# Reading a nanobody interface with a BrnT family toxin

We start with a 126-residue nanobody and its target, a BrnT family toxin from an unclassified Candidatus Melainabacteria organism.

Target: MFYHEFEWDDGNEPKVSIRASLEEVESAFYDRKKKTLRTYFNRYEMYARTGSGRYLFVVYQRKAGGIIRVISVRNMTRNNKRYYRRK

Starting nanobody: QVQLQESGGGLVQAGGSLTLSCAVSGLTFSDYAMGWFRQAPGKEREFVAAIIPFSGSTYYTDSVKGRFTISRDNAKNTVFLQMNSLKPEDTAVYYCAATRPKPGAPVLAPSAKDYWGQGTQVTVSS

Here is the predicted structure of the unmutated complex.
Amino acid sequence: MFYHEFEWDDGNEPKVSIRASLEEVESAFYDRKKKTLRTYFNRYEMYARTGSGRYLFVVYQRKAGGIIRVISVRNMTRNNKRYYRRK
Amino acid sequence: QVQLQESGGGLVQAGGSLTLSCAVSGLTFSDYAMGWFRQAPGKEREFVAAIIPFSGSTYYTDSVKGRFTISRDNAKNTVFLQMNSLKPEDTAVYYCAATRPKPGAPVLAPSAKDYWGQGTQVTVSS
């Protein structure tokens, strides 16, 4: 099984953990139906479901060595879910 | 046939405001990321602002943050750039651009743009 490495520190953990546990956020990166868009530099937008089935919109950076730094998390809107479900 | 038509450029005094519009036809507008770029004489075309489809996320170059606002109206197939507190350094030809997002391709990069407009001149006098 492939697994991701995450960077959590005082800069991102408090704000993200208000929205979802860190474990739940990490589970979203294993969604095989996720949609990912690279915006600029090393920054990404991801539409993914968590292991528990929540629909999340996640902004993150991919750092050196493939380490993931989550910037923000929110629930998907209806429009976000429509996009996520597109083939 | 895809068309991107900018409008709203002109001459304005420093501290003033302008609204640029870009009317888009020939594509499924709601699927495209829309962006504004600018090019001053003798300089390379630079990123100004972008708005991502679906998420609605907006991105700005540092020099315009807090002064410029990008928005879109999917019903009118139009993207806007509200420019406030204009400075002489904002003088440039402003280009509208459209990109259909693709996995792995950075949406904001100039090389990723599928379509470009013809440009509209913005001149800010002191």

The structures and the effects on binding all come from computation, not experiment. Numbering runs sequentially along each chain, rather than by an antibody scheme.

The nanobody sits mainly against the target's strands. In CDR2, Ser55, Ser57 and Tyr59 hydrogen-bond to target Glu45, while Phe54 rests on helical Tyr83. In CDR3, Val107 and Leu108 pair backbone to backbone with the strand carrying target Arg38 and Thr39. In CDR1, Asp31 forms a salt bridge with target Arg86.

Each candidate is compared with the parent, the best design so far.

## Candidate 1

Q: S55D/L108F is predicted to impair recognition of the target. True?

A: True, and severely. No reliable pose emerges. Asp55 would put a negative charge beside target Glu45, the serine's former partner, and Phe108 adds bulk where leucine meets target Thr39 and Tyr40. Either could be responsible.

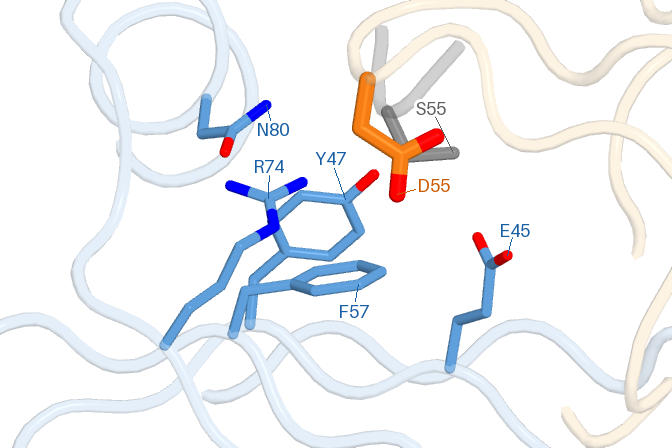
S55D, overlaid on the parent's pose near target Glu45, Tyr47 and Phe57, with the old side chain gray, the new one orange and target residues blue. In every panel, a dashed line is a polar contact in that particular model; the discussion ignores those that don't recur across predictions.

## Candidate 2

Q: Does F54V/L108Y weaken predicted binding?

A: Yes, greatly, leaving the placement uncertain. Valine may be too short to replace Phe54 against target Tyr83, and position 108 again receives a ring that may fit poorly beside target Tyr40.

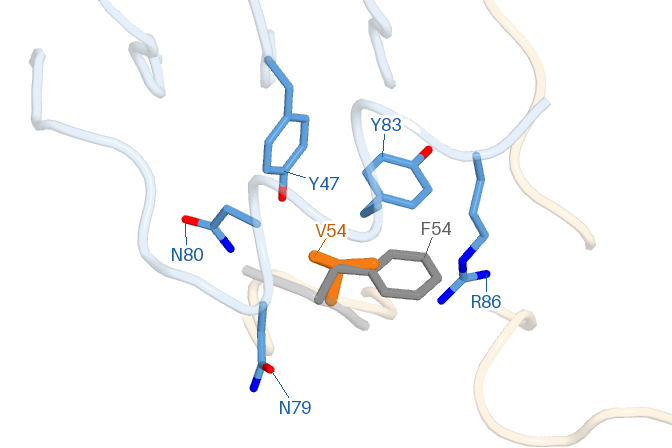
F54V beside target Tyr47, Asn80 and Tyr83.

## Candidate 3

Q: Does I52Y/S55L reduce the nanobody's computed affinity?

A: Yes, sharply, and no trustworthy complex forms. Tyrosine could crowd the spot where Ile52 lies on target Thr39, while Leu55 has no hydroxyl to offer target Glu45.

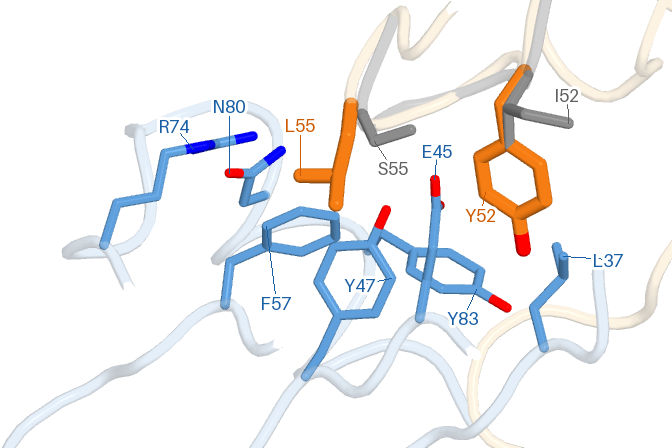
I52Y/S55L, overlaid on the parent's pose near target Leu37, Glu45 and Phe57.

## Candidate 4

Q: Where does A50P/T99Q/A105G/P106E stand against the parent in predicted binding?

A: Ahead, so it becomes the parent. Pro106 simply lay against target Arg38, whereas Glu106 forms a salt bridge with it. Gly105 pairs with that arginine's backbone, which alanine only grazed. Pro50 meets target Tyr40, and position 99 still has no lasting contact.

Elsewhere, Pro103 reaches target Lys35, and target Arg86 trades Asp31 for the backbone of Pro101. Charge matching and better strand pairing plausibly help, but we cannot divide the credit.

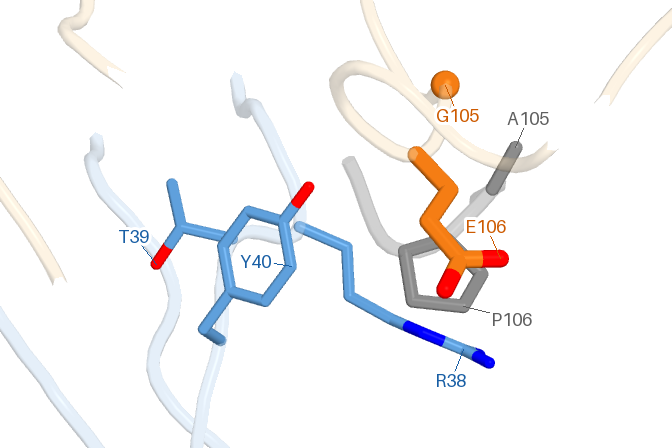
P106E and A105G beside target Arg38, Thr39 and Tyr40.

## Candidate 5

Q: P50E/I52R is expected to impair recognition. True?

A: True, by a wide margin, despite attractive new contacts. Glu50 adds a hydrogen bond to target Tyr40, and Arg52 bonds to the target's Arg38 backbone and forms a salt bridge with its Glu45. However, the nanobody's Ser57 and Tyr59 lose their bonds to that glutamate. The arginine may displace partners that suit it better.

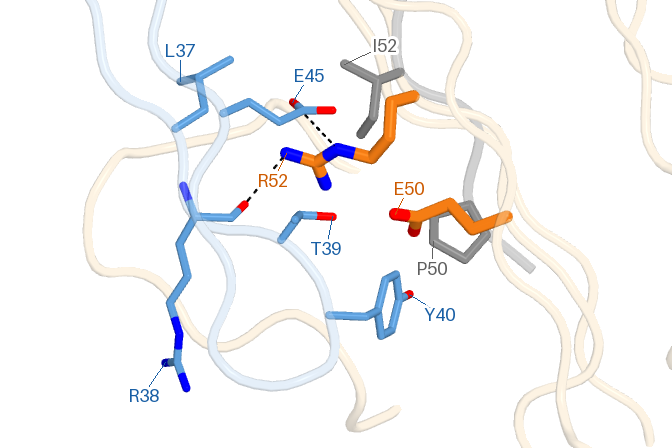
I52R and P50E among target Arg38, Thr39, Tyr40 and Glu45.

## Candidate 6

Q: Does P53L/G105D weaken modelled binding?

A: No, it strengthens it, and both mutations carry forward. Position 53 has no persistent contact before or after, and Asp105 keeps glycine's backbone bond to target Arg38. New hydrogen bonds join Ser30 to target Arg82 and the Ser55 backbone to target Arg74. Replacing the proline may let the loops settle differently, but contacts at the mutated positions don't explain the gain.

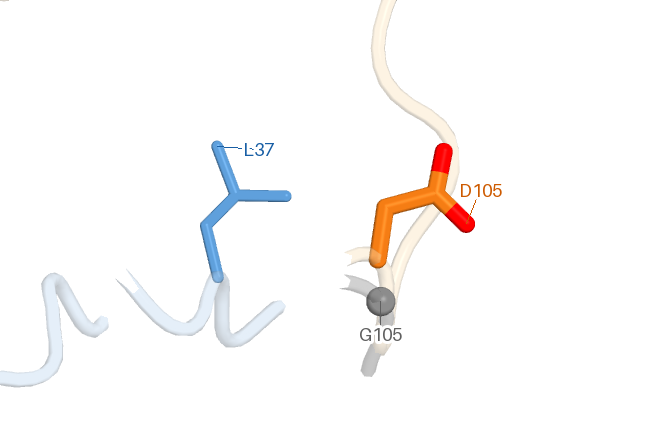
G105D near target Leu37.

## Candidate 7

Q: Does I52L/S55F reduce predicted affinity?

A: Yes, steeply, with no dependable pose. Ile52 only brushes target Thr39 and Glu45 in this parent, so leucine seems the milder change. Phe55 is the likelier culprit, putting a large ring where a small hydroxyl bonds to target Glu45.

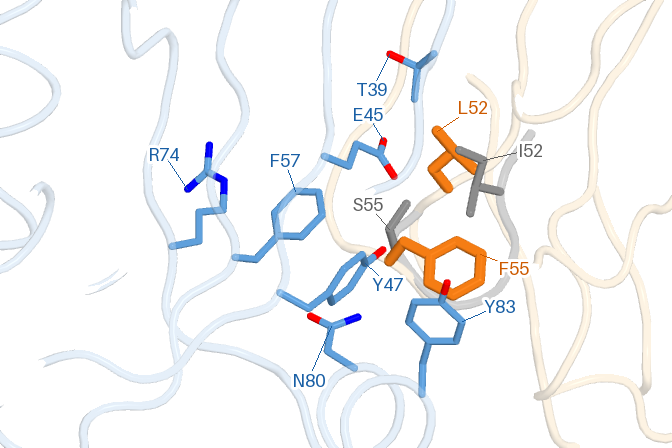
S55F and I52L near target Thr39, Glu45 and Phe57.

## Candidate 8

Q: How does P103N/V107S/L108F compare with the parent in computed binding?

A: It falls far behind and lacks a convincing pose. In the parent, Pro103 lies against target Lys35, Val107 covers target Leu37 and Thr39, and Leu108 skims target Tyr40. Removing proline's rigidity and valine's hydrophobic surface while adding a ring may unsettle CDR3.

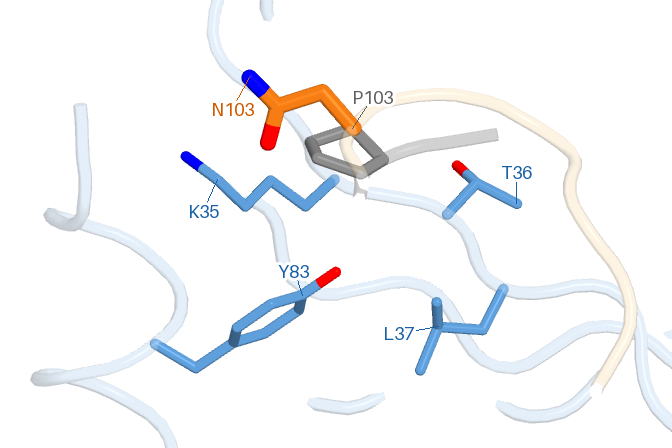
P103N near target Lys35, Thr36 and Leu37.

## Candidate 9

Q: F54M/S55P/G104E/V107E should impair recognition in the model. True?

A: True, drastically, and the pose becomes unreliable. CDR2 gives up the ring nestled among target Leu37, Tyr47 and Tyr83, along with the hydroxyl serving target Glu45. In CDR3, glutamates replace a glycine paired with the target's Thr36 backbone and a valine on its Leu37. Any of these could hurt.

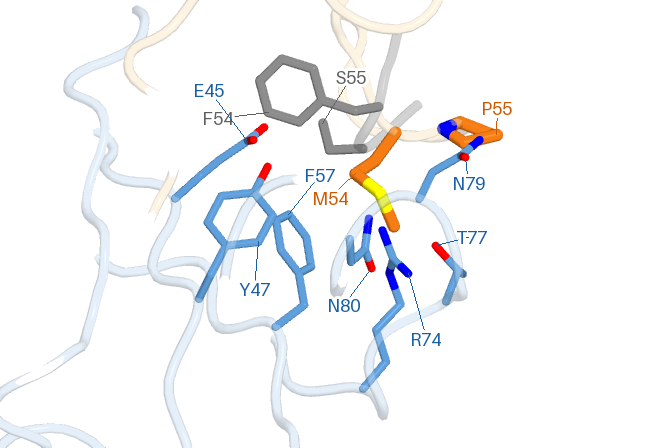
F54M/S55P, overlaid on the parent's pose near target Glu45, Tyr47 and Asn80.

## Candidate 10

Q: Does S30D/D31N/E106D/V107G weaken expected binding?

A: Yes, heavily; the model cannot place it with confidence. Ser30 and Asp31 both engage target Arg82, and their replacements shift the negative charge along by one residue. Asp106 has less reach toward target Arg38. Gly107 removes the side chain covering target Leu37 and Thr39, perhaps loosening the strand pairing too.

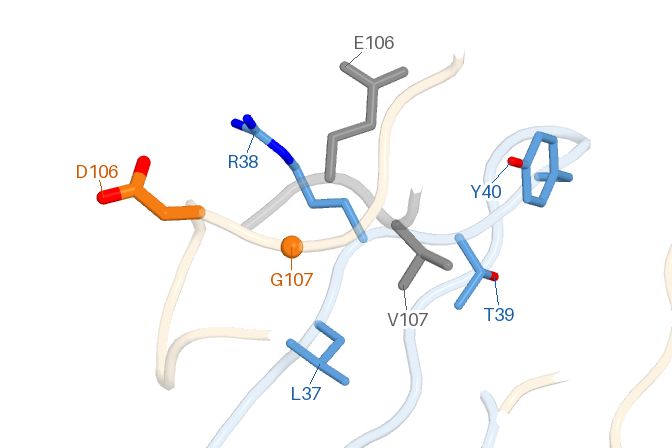
V107G/E106D, overlaid on the parent's pose along target Leu37, Arg38 and Thr39.

## Candidate 11

Q: Does Y59S/P103I reduce modelled affinity?

A: Yes, substantially. Ile103 touches target Lys35 just as proline does. Ser59, though, keeps only the contact with target Phe41, losing tyrosine's packing on Thr39 and Tyr40 and its hydrogen bonds to Thr39 and Glu45. This suggests that the hydroxyl needs the ring to deliver it.

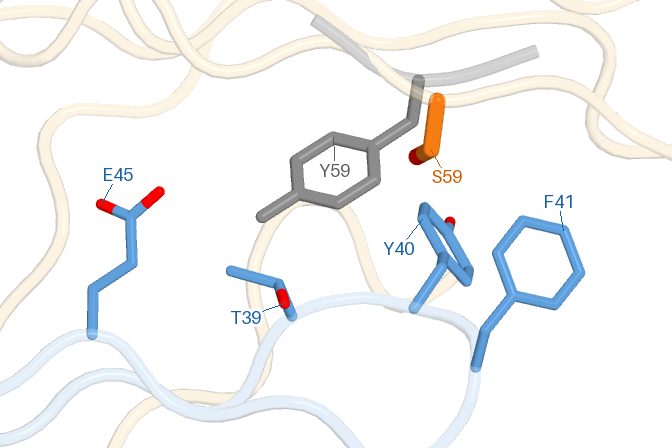
Y59S beside target Thr39, Tyr40, Phe41 and Glu45.

## Candidate 12

Q: Where does P50A/D105G/K113Y rank beside the parent for predicted binding?

A: Ahead, making it the new parent. Restoring Ala50 gives up proline's contact with target Tyr40, which now bonds to the backbone of framework Tyr60. Gly105 retains the backbone bond to target Arg38, and position 113 stays clear of the target. The contacts leave the cause open, but Pro50 and Asp105 are evidently dispensable, even though each arrived in an improved design.

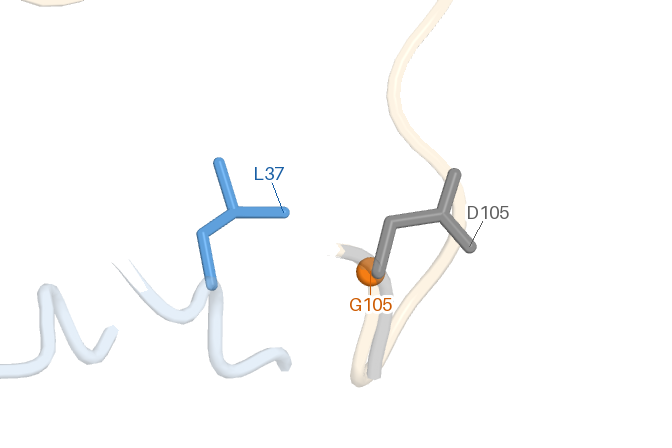
D105G near target Leu37.

## Candidate 13

Q: G105D/E106Y/V107S is predicted to impair recognition. True?

A: True, and badly. Tyr106 lies on target Arg38 and Thr39 but cannot replace glutamate's salt bridge. Positions 105 and 107 lose steady contact altogether, including their backbone bonds to target Arg38. Since Asp105 was tolerated earlier, suspicion falls on the other mutations.

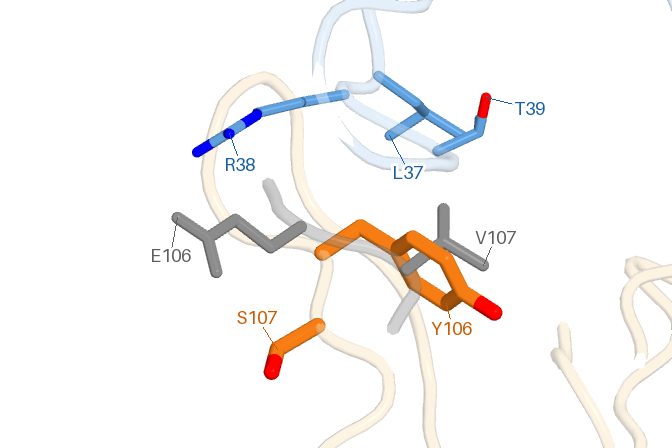
E106Y and V107S along target Leu37, Arg38 and Thr39.

## Candidate 14

Q: Does R100K/P101S weaken computed binding?

A: Yes, clearly, though not drastically. Lys100 keeps a positive charge near target Arg86 and adds a backbone bond to it. Ser101 preserves proline's contacts with target Leu37 and Tyr83 but loses the bond to Arg86, as Asp31 loses its salt bridge there. A more flexible loop may hold this region less well.

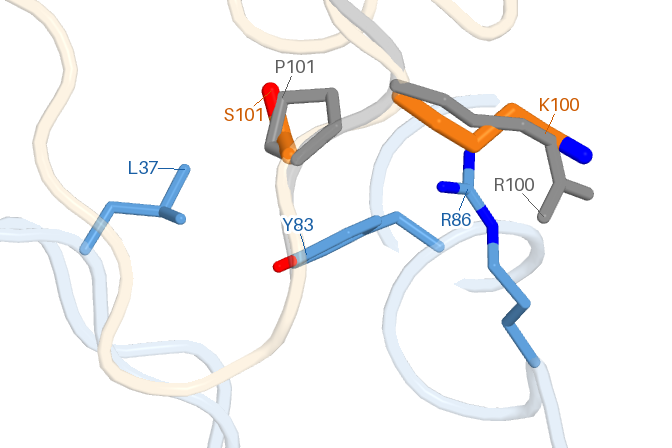
P101S and R100K near target Leu37, Tyr83 and Arg86.

## Candidate 15

Q: Does Y59V/P103D/V107Y/L108A reduce expected affinity?

A: Yes, markedly. Val59 still touches target Thr39 but no longer reaches Tyr40 or Glu45. Tyr107 packs along the strand without valine's backbone bond to target Arg38, and Ala108 loses leucine's hold on target Thr39 and Tyr40. Asp103 gains a bond to the target's Thr36 backbone, apparently too little to compensate.

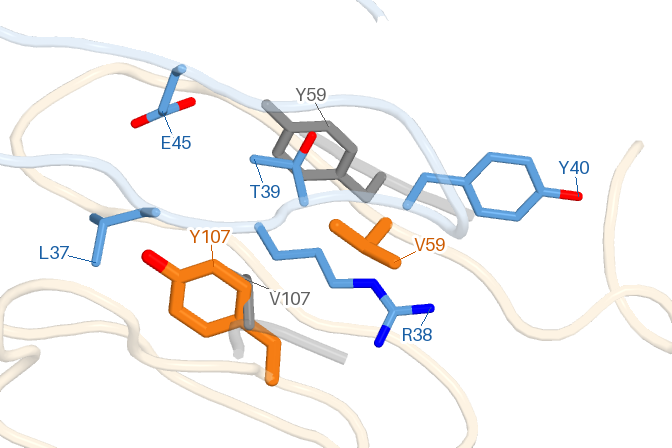
V107Y and Y59V beside target Leu37, Thr39, Tyr40 and Glu45.

## Candidate 16

Q: Where does S30I/S55Y/P103V stand relative to the parent in modelled binding?

A: Far behind, with no credible pose. Isoleucine cannot reproduce Ser30's side-chain bonding to target Arg82, and valine relaxes the proline beside target Lys35. Tyr55 has a hydroxyl, but probably overshoots the spot serine occupies between target Glu45 and Phe57.

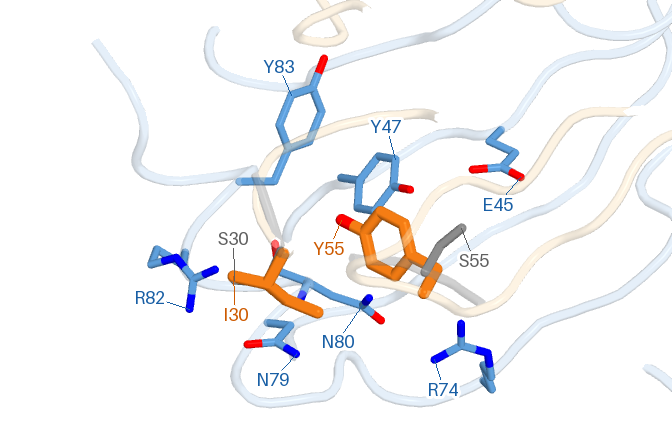
S55Y/S30I, overlaid on the parent's pose near target Glu45, Tyr47 and Arg82.

## Candidate 17

Q: F54Y/S55T/G104A/L108R would impair recognition, according to the model. True?

A: True, profoundly, and the placement is again uncertain. Tyr54 adds a hydroxyl to the ring lying among target Leu37, Tyr47 and Tyr83, and Thr55 adds a methyl near target Glu45. Ala104 restricts a backbone paired with target Thr36, while Arg108 brings charge to leucine's site on target Tyr40. These small additions may not fit, though the arginine alone could be responsible.

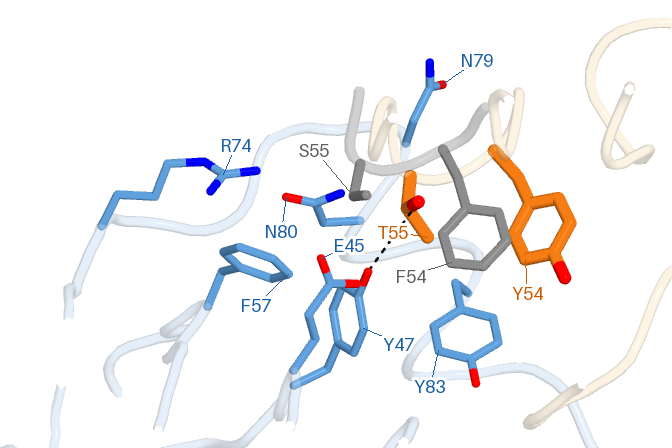
F54Y and S55T near target Glu45, Tyr47, Phe57 and Tyr83.

## What the target wants

The best design is candidate 12, which carries P53L/T99Q/A105G/P106E/K113Y relative to the start. Its modelled interface is confident and its predicted binding far better.

Final nanobody: QVQLQESGGGLVQAGGSLTLSCAVSGLTFSDYAMGWFRQAPGKEREFVAAIILFSGSTYYTDSVKGRFTISRDNAKNTVFLQMNSLKPEDTAVYYCAAQRPKPGGEVLAPSAYDYWGQGTQVTVSS

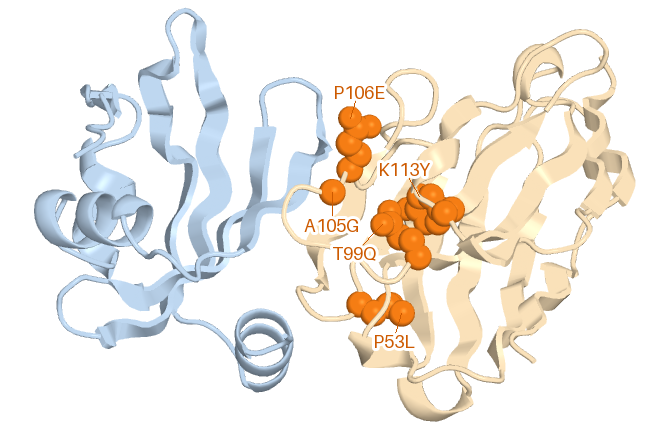
The final complex, with the target pale blue, the nanobody pale orange and the side chains that differ from the start as orange spheres.

Because mutations always came in groups, preferences at single positions remain inferences.

In CDR3, the predictions favor a loop that pairs with the target's Thr36 and Arg38 backbone through Gly104, Gly105 and Val107, although position 105 also tolerates aspartate. They favor glutamate at 106 to meet target Arg38, aliphatic Val107 and Leu108 over the target's Leu37 to Tyr40 stretch, and prolines at 101 and 103.

In CDR2, they favor phenylalanine at 54 against target Leu37, Tyr47 and Tyr83, with the hydroxyls of Ser55, Ser57 and Tyr59 gathered around target Glu45. In CDR1, polar Ser30 and acidic Asp31 suit the target's Arg82 and Arg86.

The predictions argue against replacing Ser55, shortening Tyr59, or swapping Val107 or Leu108 for aromatic, charged or smaller residues. They also discourage adding a salt bridge at the expense of the hydrogen-bond network around target Glu45.